A lysine on a loop, set between a proline and a serine, is the landmark of this site on the target, a bacterial protein annotated as twin-arginine translocation pathway signal.

Target sequence: MSKLKISRRKFLIGVSSFVATAATPAFVASSLSTIKPQFSSKKLSLYNVHTGEDFEGIYWRAGHYDEKALGRLADLLRDRRNNQKHPIDAHLFDLLHKLQSTLGTKEFYTVICGYRSPQTNAALRKLSNGVAKNSLHLKGKAIDIRLEHTSLKELCQAARSLKAGGVGYYPKSKFVHVDIRPKPAFWT

Starting minibinder, 93 residues: QQPGDESEDEQQRRDDRMYPRLKKEWSMMNIPQLAEAMVRLERKRDRARQQGDGAELRNVSRQVELLFIYVTQTMNLPQLQRYLALQEQRRQQ

The predicted pose of the binder on its target:
Amino acid sequence: MSKLKISRRKFLIGVSSFVATAATPAFVASSLSTIKPQFSSKKLSLYNVHTGEDFEGIYWRAGHYDEKALGRLADLLRDRRNNQKHPIDAHLFDLLHKLQSTLGTKEFYTVICGYRSPQTNAALRKLSNGVAKNSLHLKGKAIDIRLEHTSLKELCQAARSLKAGGVGYYPKSKFVHVDIRPKPAFWT
Amino acid sequence: QQPGDESEDEQQRRDDRMYPRLKKEWSMMNIPQLAEAMVRLERKRDRARQQGDGAELRNVSRQVELLFIYVTQTMNLPQLQRYLALQEQRRQQ
């Protein structure tokens, strides 16, 4: 079993070409800290409640998205009802990463819904007038989640505090909807 | 406790108590039975609305919503499509 999903890199020593000063070691160490790409990694832990599949690992490192990780995440988030896949906008993962940091938790997100195919969305719309015709789930820009040891209200409040997109509170279905729409929108 | 005075948290706690019992009942039904159950609940809701029975309307509307959650969370796409077809057939009777 892999001991670490997140690669720890050696401390990089870099010469700061931006400041030509007779700097003390503190200035060099400070410049090295800002140039250390290993501190710029993003990890996620997701569990799909309907399939039992999971993902735990780094999806972004040193300014670049890991395309293999994004592919695995898109597989995880596929439409569970017909197994159709769609690319997931990587900014959605950035939102989830920021949200996890805001909550101060290492819990796996329990995923209720990721991508929703047009066929599934059409069926759901026939069951309820409340299902949006142009849902961001159709575009790989939305996810329905919960945390097992963080209350749904706390998750919702933290998501709304980010002002990073839409946040819907669904206590009966036991999830919070988050998306990356341009303007924040909150509903219950 | 007065249904009309329930807070959002109190409604959630009531749903949390109600849903396990309903889920057990619905898990014993096949797709035609679930489709019929939904149509019957919808008709009961419509009658409660027409009669101005607010307590019954709230109770049945809650059950409609919970059955919707159950169906959408447990059925795959072919099952949903069959459920929808049977619902429509039953509504015409």

That lysine is the target's K172, and the binder's first and third helices meet around it. The binder's fourth helix lies against the target helix bearing A123 and L127. All structures and outcomes here are computed predictions, not measurements.

Binder residues M75, in a loop, and L80, in helix 4, both graze target R81, and L80 also brushes L124 and L127. Are M75D and L80E together harmful or helpful? Very harmful, the prediction says, with no reliable bound arrangement. Placing charges near the target's leucines may be costly, though neither mutation can be blamed alone.

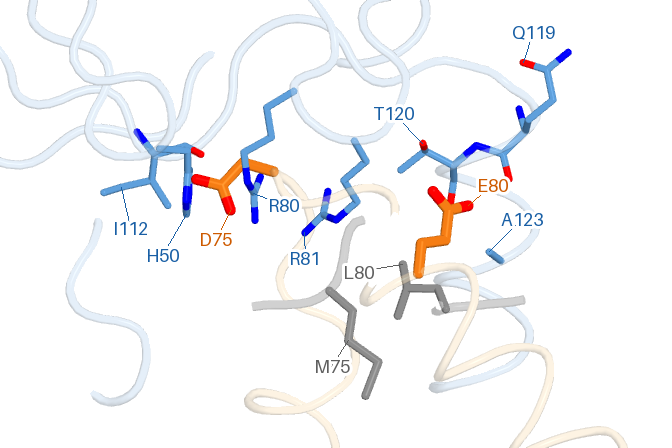
L80E and M75D overlaid on the earlier pose near target R80, R81 and A123, with old side chains gray, new ones orange and target residues blue. Dashes in these pictures mark polar contacts in a single prediction; the discussion ignores those that don't recur across predictions.

D15, in binder helix 1, forms a salt bridge with target K172. Is it true that D15S binds less tightly than the running best? No, it is predicted to bind more tightly, and it is carried forward. Serine hardly reaches K172, so the contacts do not explain the gain.

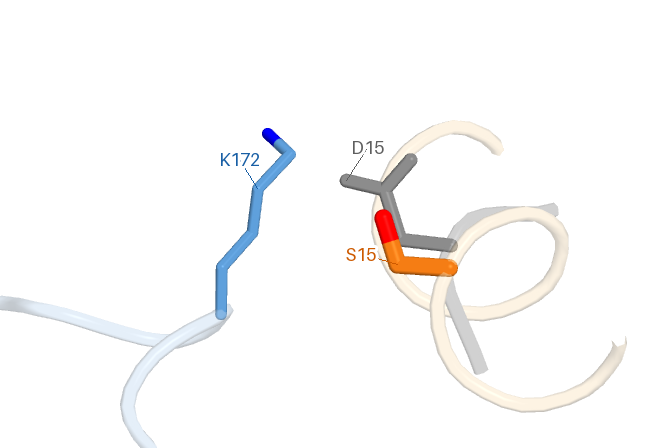
D15S beside target K172.

E65, in binder helix 3, also rests against target K172 and pairs with its charge. Would you call E65W better, worse or a tie? Worse, as modelled. Tryptophan lies against target K172 and S173, but the salt bridge goes, as does the packing of binder Q12 on P171 and I69 on K172. Bulk probably cannot repay those losses.

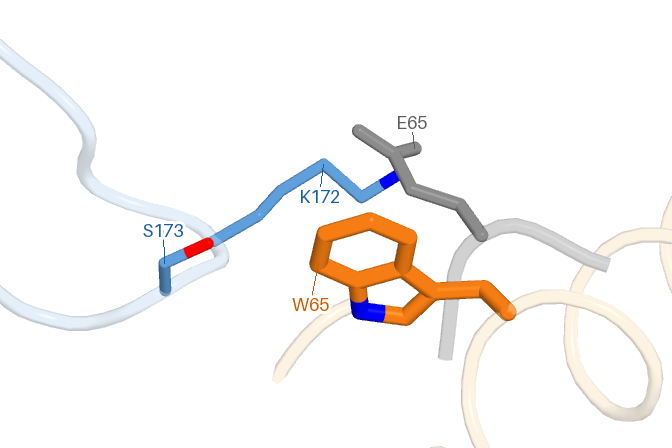
E65W with target K172 and S173.

Binder Q12, in helix 1, touches target P171 and hydrogen-bonds to the backbone there and at K172, while F68, in helix 3, covers target L127 and S128. Do Q12I and F68Q strengthen or weaken the complex? They strengthen it in the prediction, and both are kept. Isoleucine nestles against P171 and K172, and glutamine hydrogen-bonds to the L127 backbone. Binder V71, Q73 and L80 gain contacts, while T72 leaves target L124. Either mutation could be responsible.

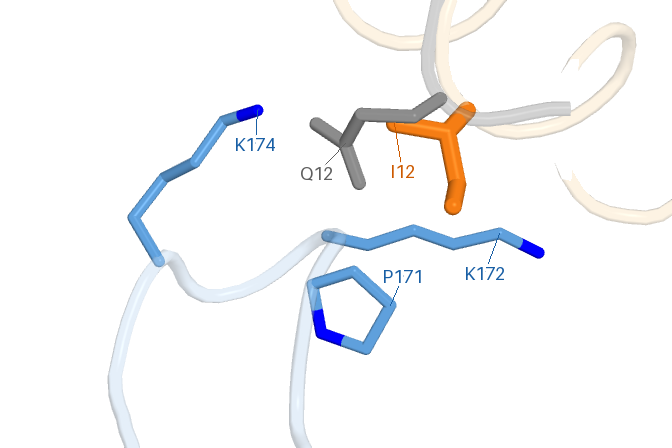
Q12I near target P171, K172 and K174.

Q73, in binder helix 3, hydrogen-bonds to the backbone of target S173 and, through its own backbone, to H50. What does Q73T do to binding? It impairs predicted binding. Threonine makes only a backbone hydrogen bond to target R80, and binder L80 slips off L124. The shorter side chain probably cannot reach S173.

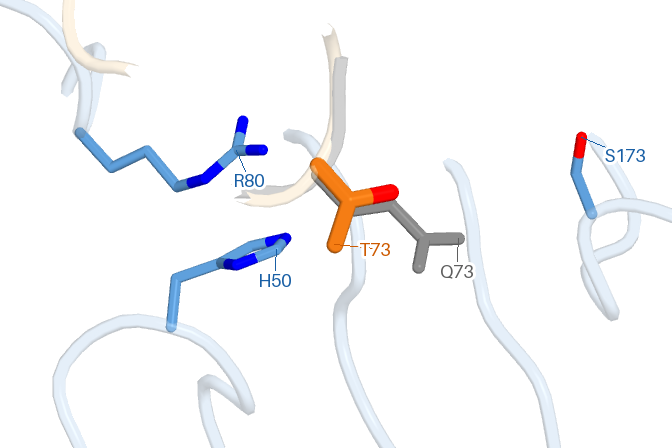
Q73T among target H50, R80 and S173.

Binder L80 now sits against target A123, L124 and L127. Does L80S help or harm? It harms the modelled complex severely, leaving no dependable placement. Small, polar serine likely leaves this hydrophobic patch uncovered.

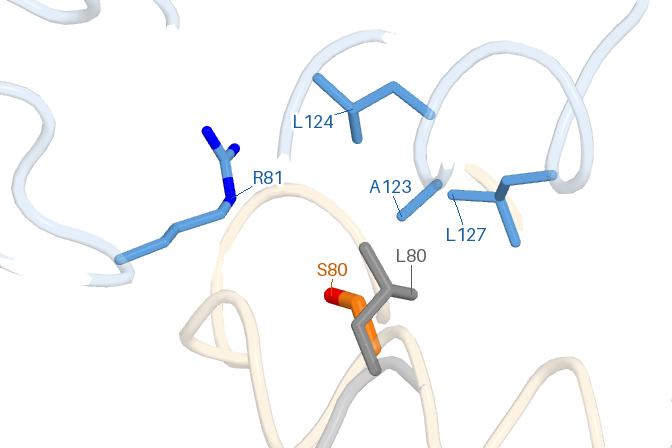
L80S overlaid on the earlier pose, facing target A123, L124 and L127.

In binder helix 3, V71 touches target L127 and the T72 backbone hydrogen-bonds to R81. Is it true that V71I with T72I loosens binding? No, computed binding is roughly equal, and the running best stays. I71 still meets L127, and I72 adds target L124, L127 and a backbone bond to R80, but binder Q73 loses its bond to H50. Gains and losses may cancel.

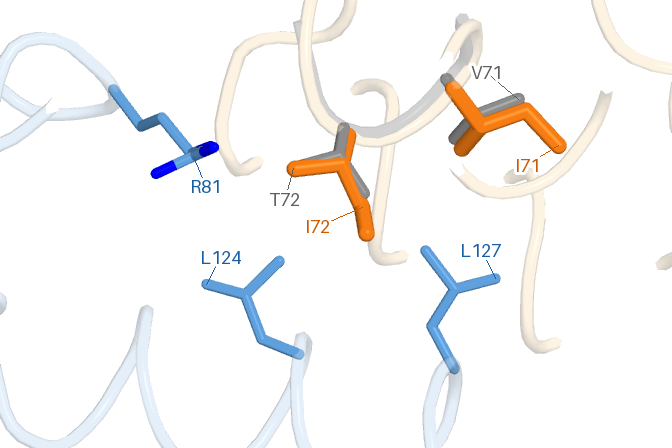
V71I and T72I beside target R81, L124 and L127.

Binder I12 leans on target P171 and K172, and L80 on the hydrophobic patch. Is I12L with L80Q better, worse or a tie? Far worse by prediction, with no trustworthy docking. Another polar residue at position 80 is the likely culprit, though this trial cannot separate the mutations.

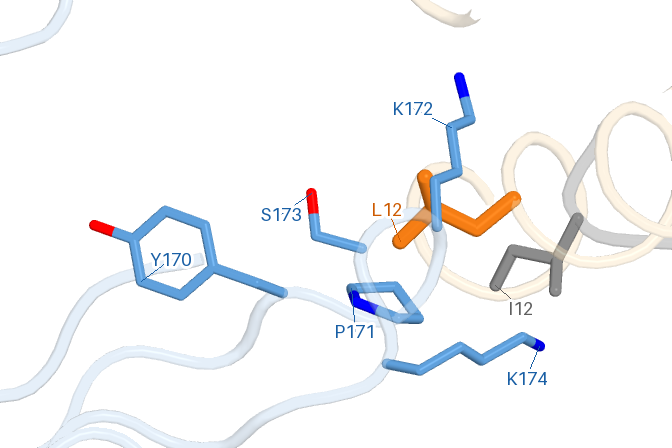
I12L overlaid on the earlier pose near target P171 and K172.

Binder E65 pairs with target K172, and L84, in helix 4, contacts target A123, K126 and L127. Do E65I and L84Y strengthen or weaken the complex? They are predicted to weaken it greatly, and the binder's position becomes uncertain. Isoleucine cannot form the salt bridge, and tyrosine may crowd the target helix; either or both could matter.

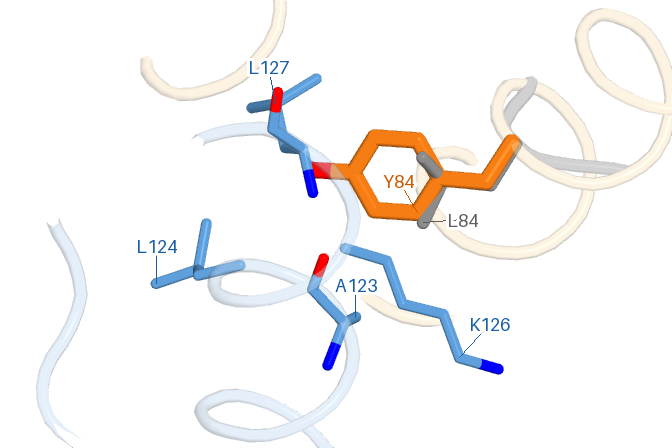
L84Y overlaid on the earlier pose by target A123, K126 and L127.

N76, in the binder loop before helix 4, rests on target R81. How does N76F affect binding? It sharply impairs expected binding, and no clear bound geometry emerges. The turn may need a small polar residue, or the backbone shapes that asparagine readily adopts.

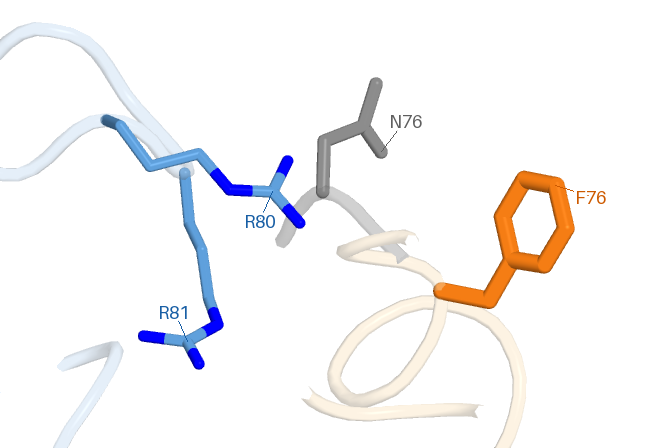
N76F overlaid on the earlier pose beside target R80 and R81.

E8, in binder helix 1, only skims target P171 and T188. Is E8L harmful or helpful? Neither; it is roughly neutral as computed and is not kept. Leucine meets target Y169 and P171, and binder Q11 hydrogen-bonds to K172. Perhaps offsetting this, binder D9 loses its salt bridge to target K153, and binder R62 brings positive charge near K172.

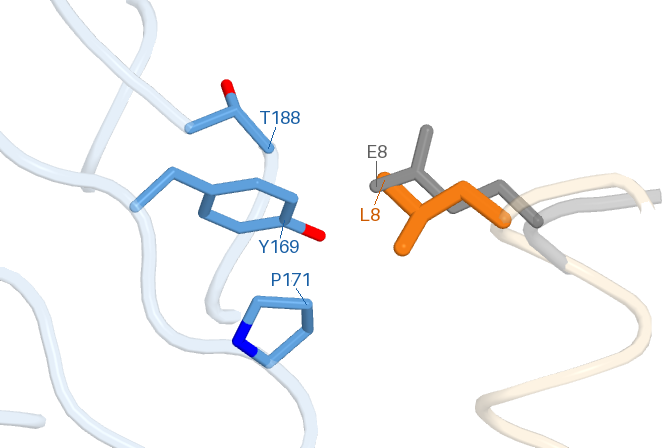
E8L with target Y169, P171 and T188.

Binder S15 makes only glancing contact with target K172. Is it true that restoring aspartate, S15D, gives looser binding? Yes, far looser in the prediction. This time the aspartate also just grazes K172, with no salt bridge. An acid here may pay for shedding water or for sitting beside binder D16, which could outweigh even the bridge it makes in the starting design.

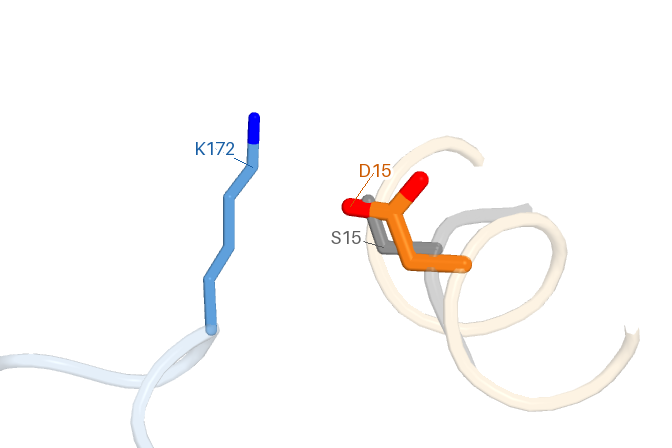
S15D next to target K172.

D16, in binder helix 1, forms a salt bridge with target K174, while T74, in helix 3, has no lasting target contact. Do D16R and T74V strengthen or weaken the complex? They weaken the modelled complex greatly. Arginine puts positive charge beside K174, binder I69 and Q73 lose hold of target S173, and Q73 also loses H50. Repulsion is a plausible cause, though T74V may contribute.

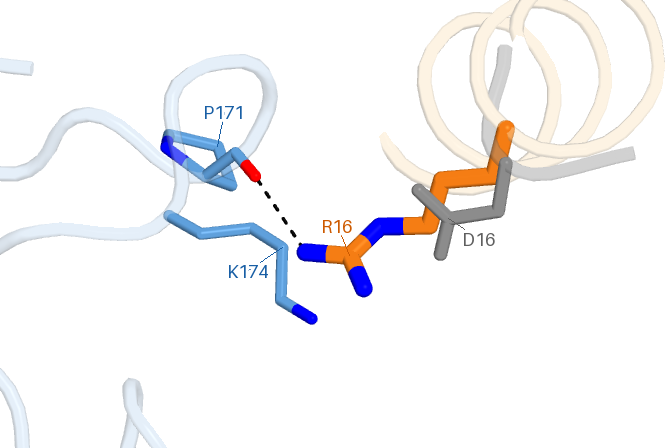
D16R near target P171 and K174.

The backbone of binder T72 bonds to target R81, and Y83, in helix 4, lies against target L127. What do T72A and Y83F do to binding? They enhance predicted binding, and both join the running best. The alanine backbone bonds to target R80 and R81, phenylalanine keeps the L127 contact, and binder Q68 settles onto L127 and S128. Trimmer side chains may allow a closer fit, but the credit belongs to the pair.

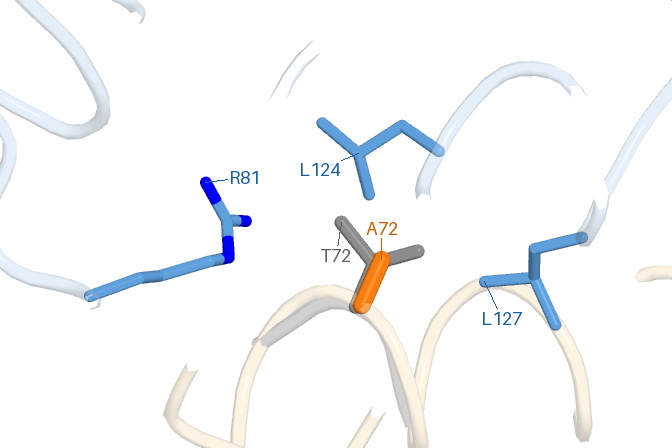
T72A with target R81, L124 and L127.

Binder S15 still skims target K172, and R58, in helix 3, makes no consistent target contact. Does S15D with R58E help or harm? It harms the computed complex. Aspartate scarcely reaches K172, and glutamate finds no steady partner. This fits the earlier results for aspartate at 15, although the share of R58E is unknown.

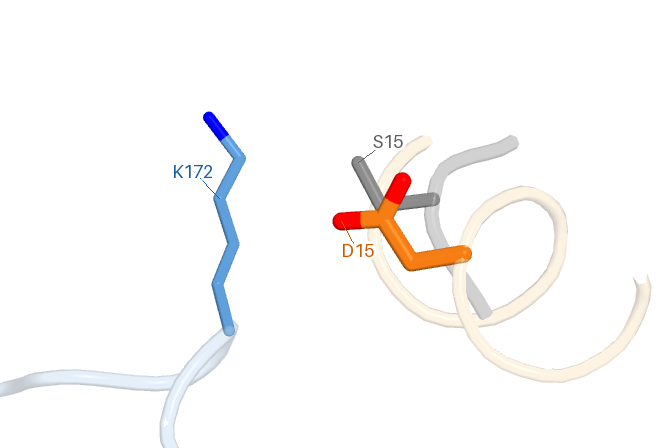
S15D facing target K172.

Binder D9, in helix 1, pairs with target K153, as E65 does with K172. Is it true that D9E with E65D binds less tightly? No, predicted binding is about equal, and neither is adopted. Both salt bridges survive, though D65 no longer lies along K172. Charge seems to matter more here than length.

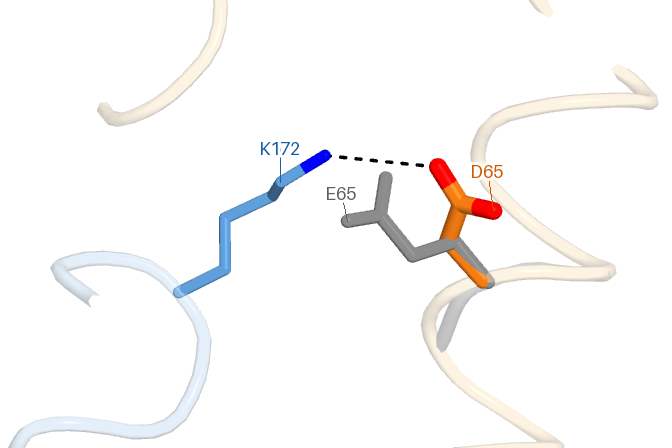
E65D beside target K172.

In the running best, binder I12 rests on target P171. Is I12L alone better, worse or a tie? A predicted tie, so isoleucine stays. Leucine touches target P171 and K172, while binder D9 loses its bridge to K153. This tolerance points to L80Q as the damaging half of the earlier pair, although the surrounding design differs slightly.

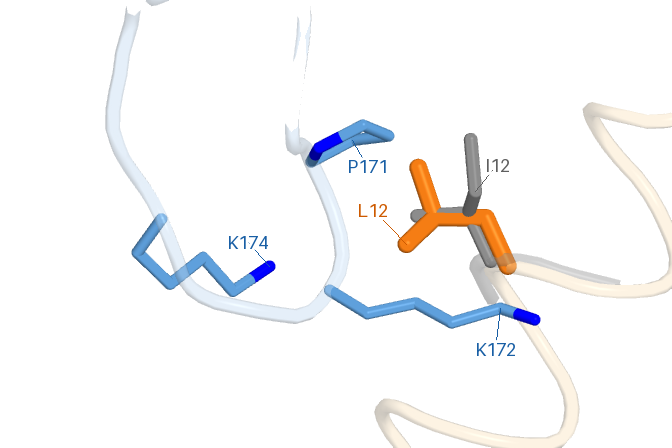
I12L among target P171, K172 and K174.

The overall best carries Q12I, D15S, F68Q, T72A and Y83F. It is predicted to bind far better than the starting design, with a confidently modelled interface.

Final sequence: QQPGDESEDEQIRRSDRMYPRLKKEWSMMNIPQLAEAMVRLERKRDRARQQGDGAELRNVSRQVELLQIYVAQTMNLPQLQRFLALQEQRRQQ

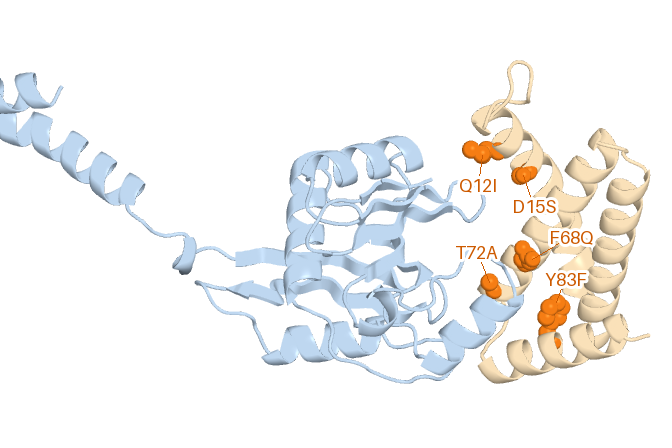
The whole final complex, with the target pale blue, the binder pale orange and side chains that differ from the start as orange spheres.

Against the target helix holding A123, L124 and L127, the predictions favor hydrophobic cover from binder V71, L80, F83 and L84, with Q68 bonding to the target backbone alongside. At target R80 and R81, they favor backbone hydrogen bonds from binder A72, Q73 and L77, with compact N76 in the turn.

Around the target's lysines, they favor acids placed to form salt bridges: binder 65 with K172, 16 with K174 and, apparently less critically, 9 with K153. Isoleucine or leucine at binder 12 suits target P171, while binder I69 and a long, polar Q73 hold S173.

The predictions argue against aspartate at binder 15, tryptophan at 65, threonine at 73, phenylalanine at 76, polar residues at 80 and, probably, positive charge at 16.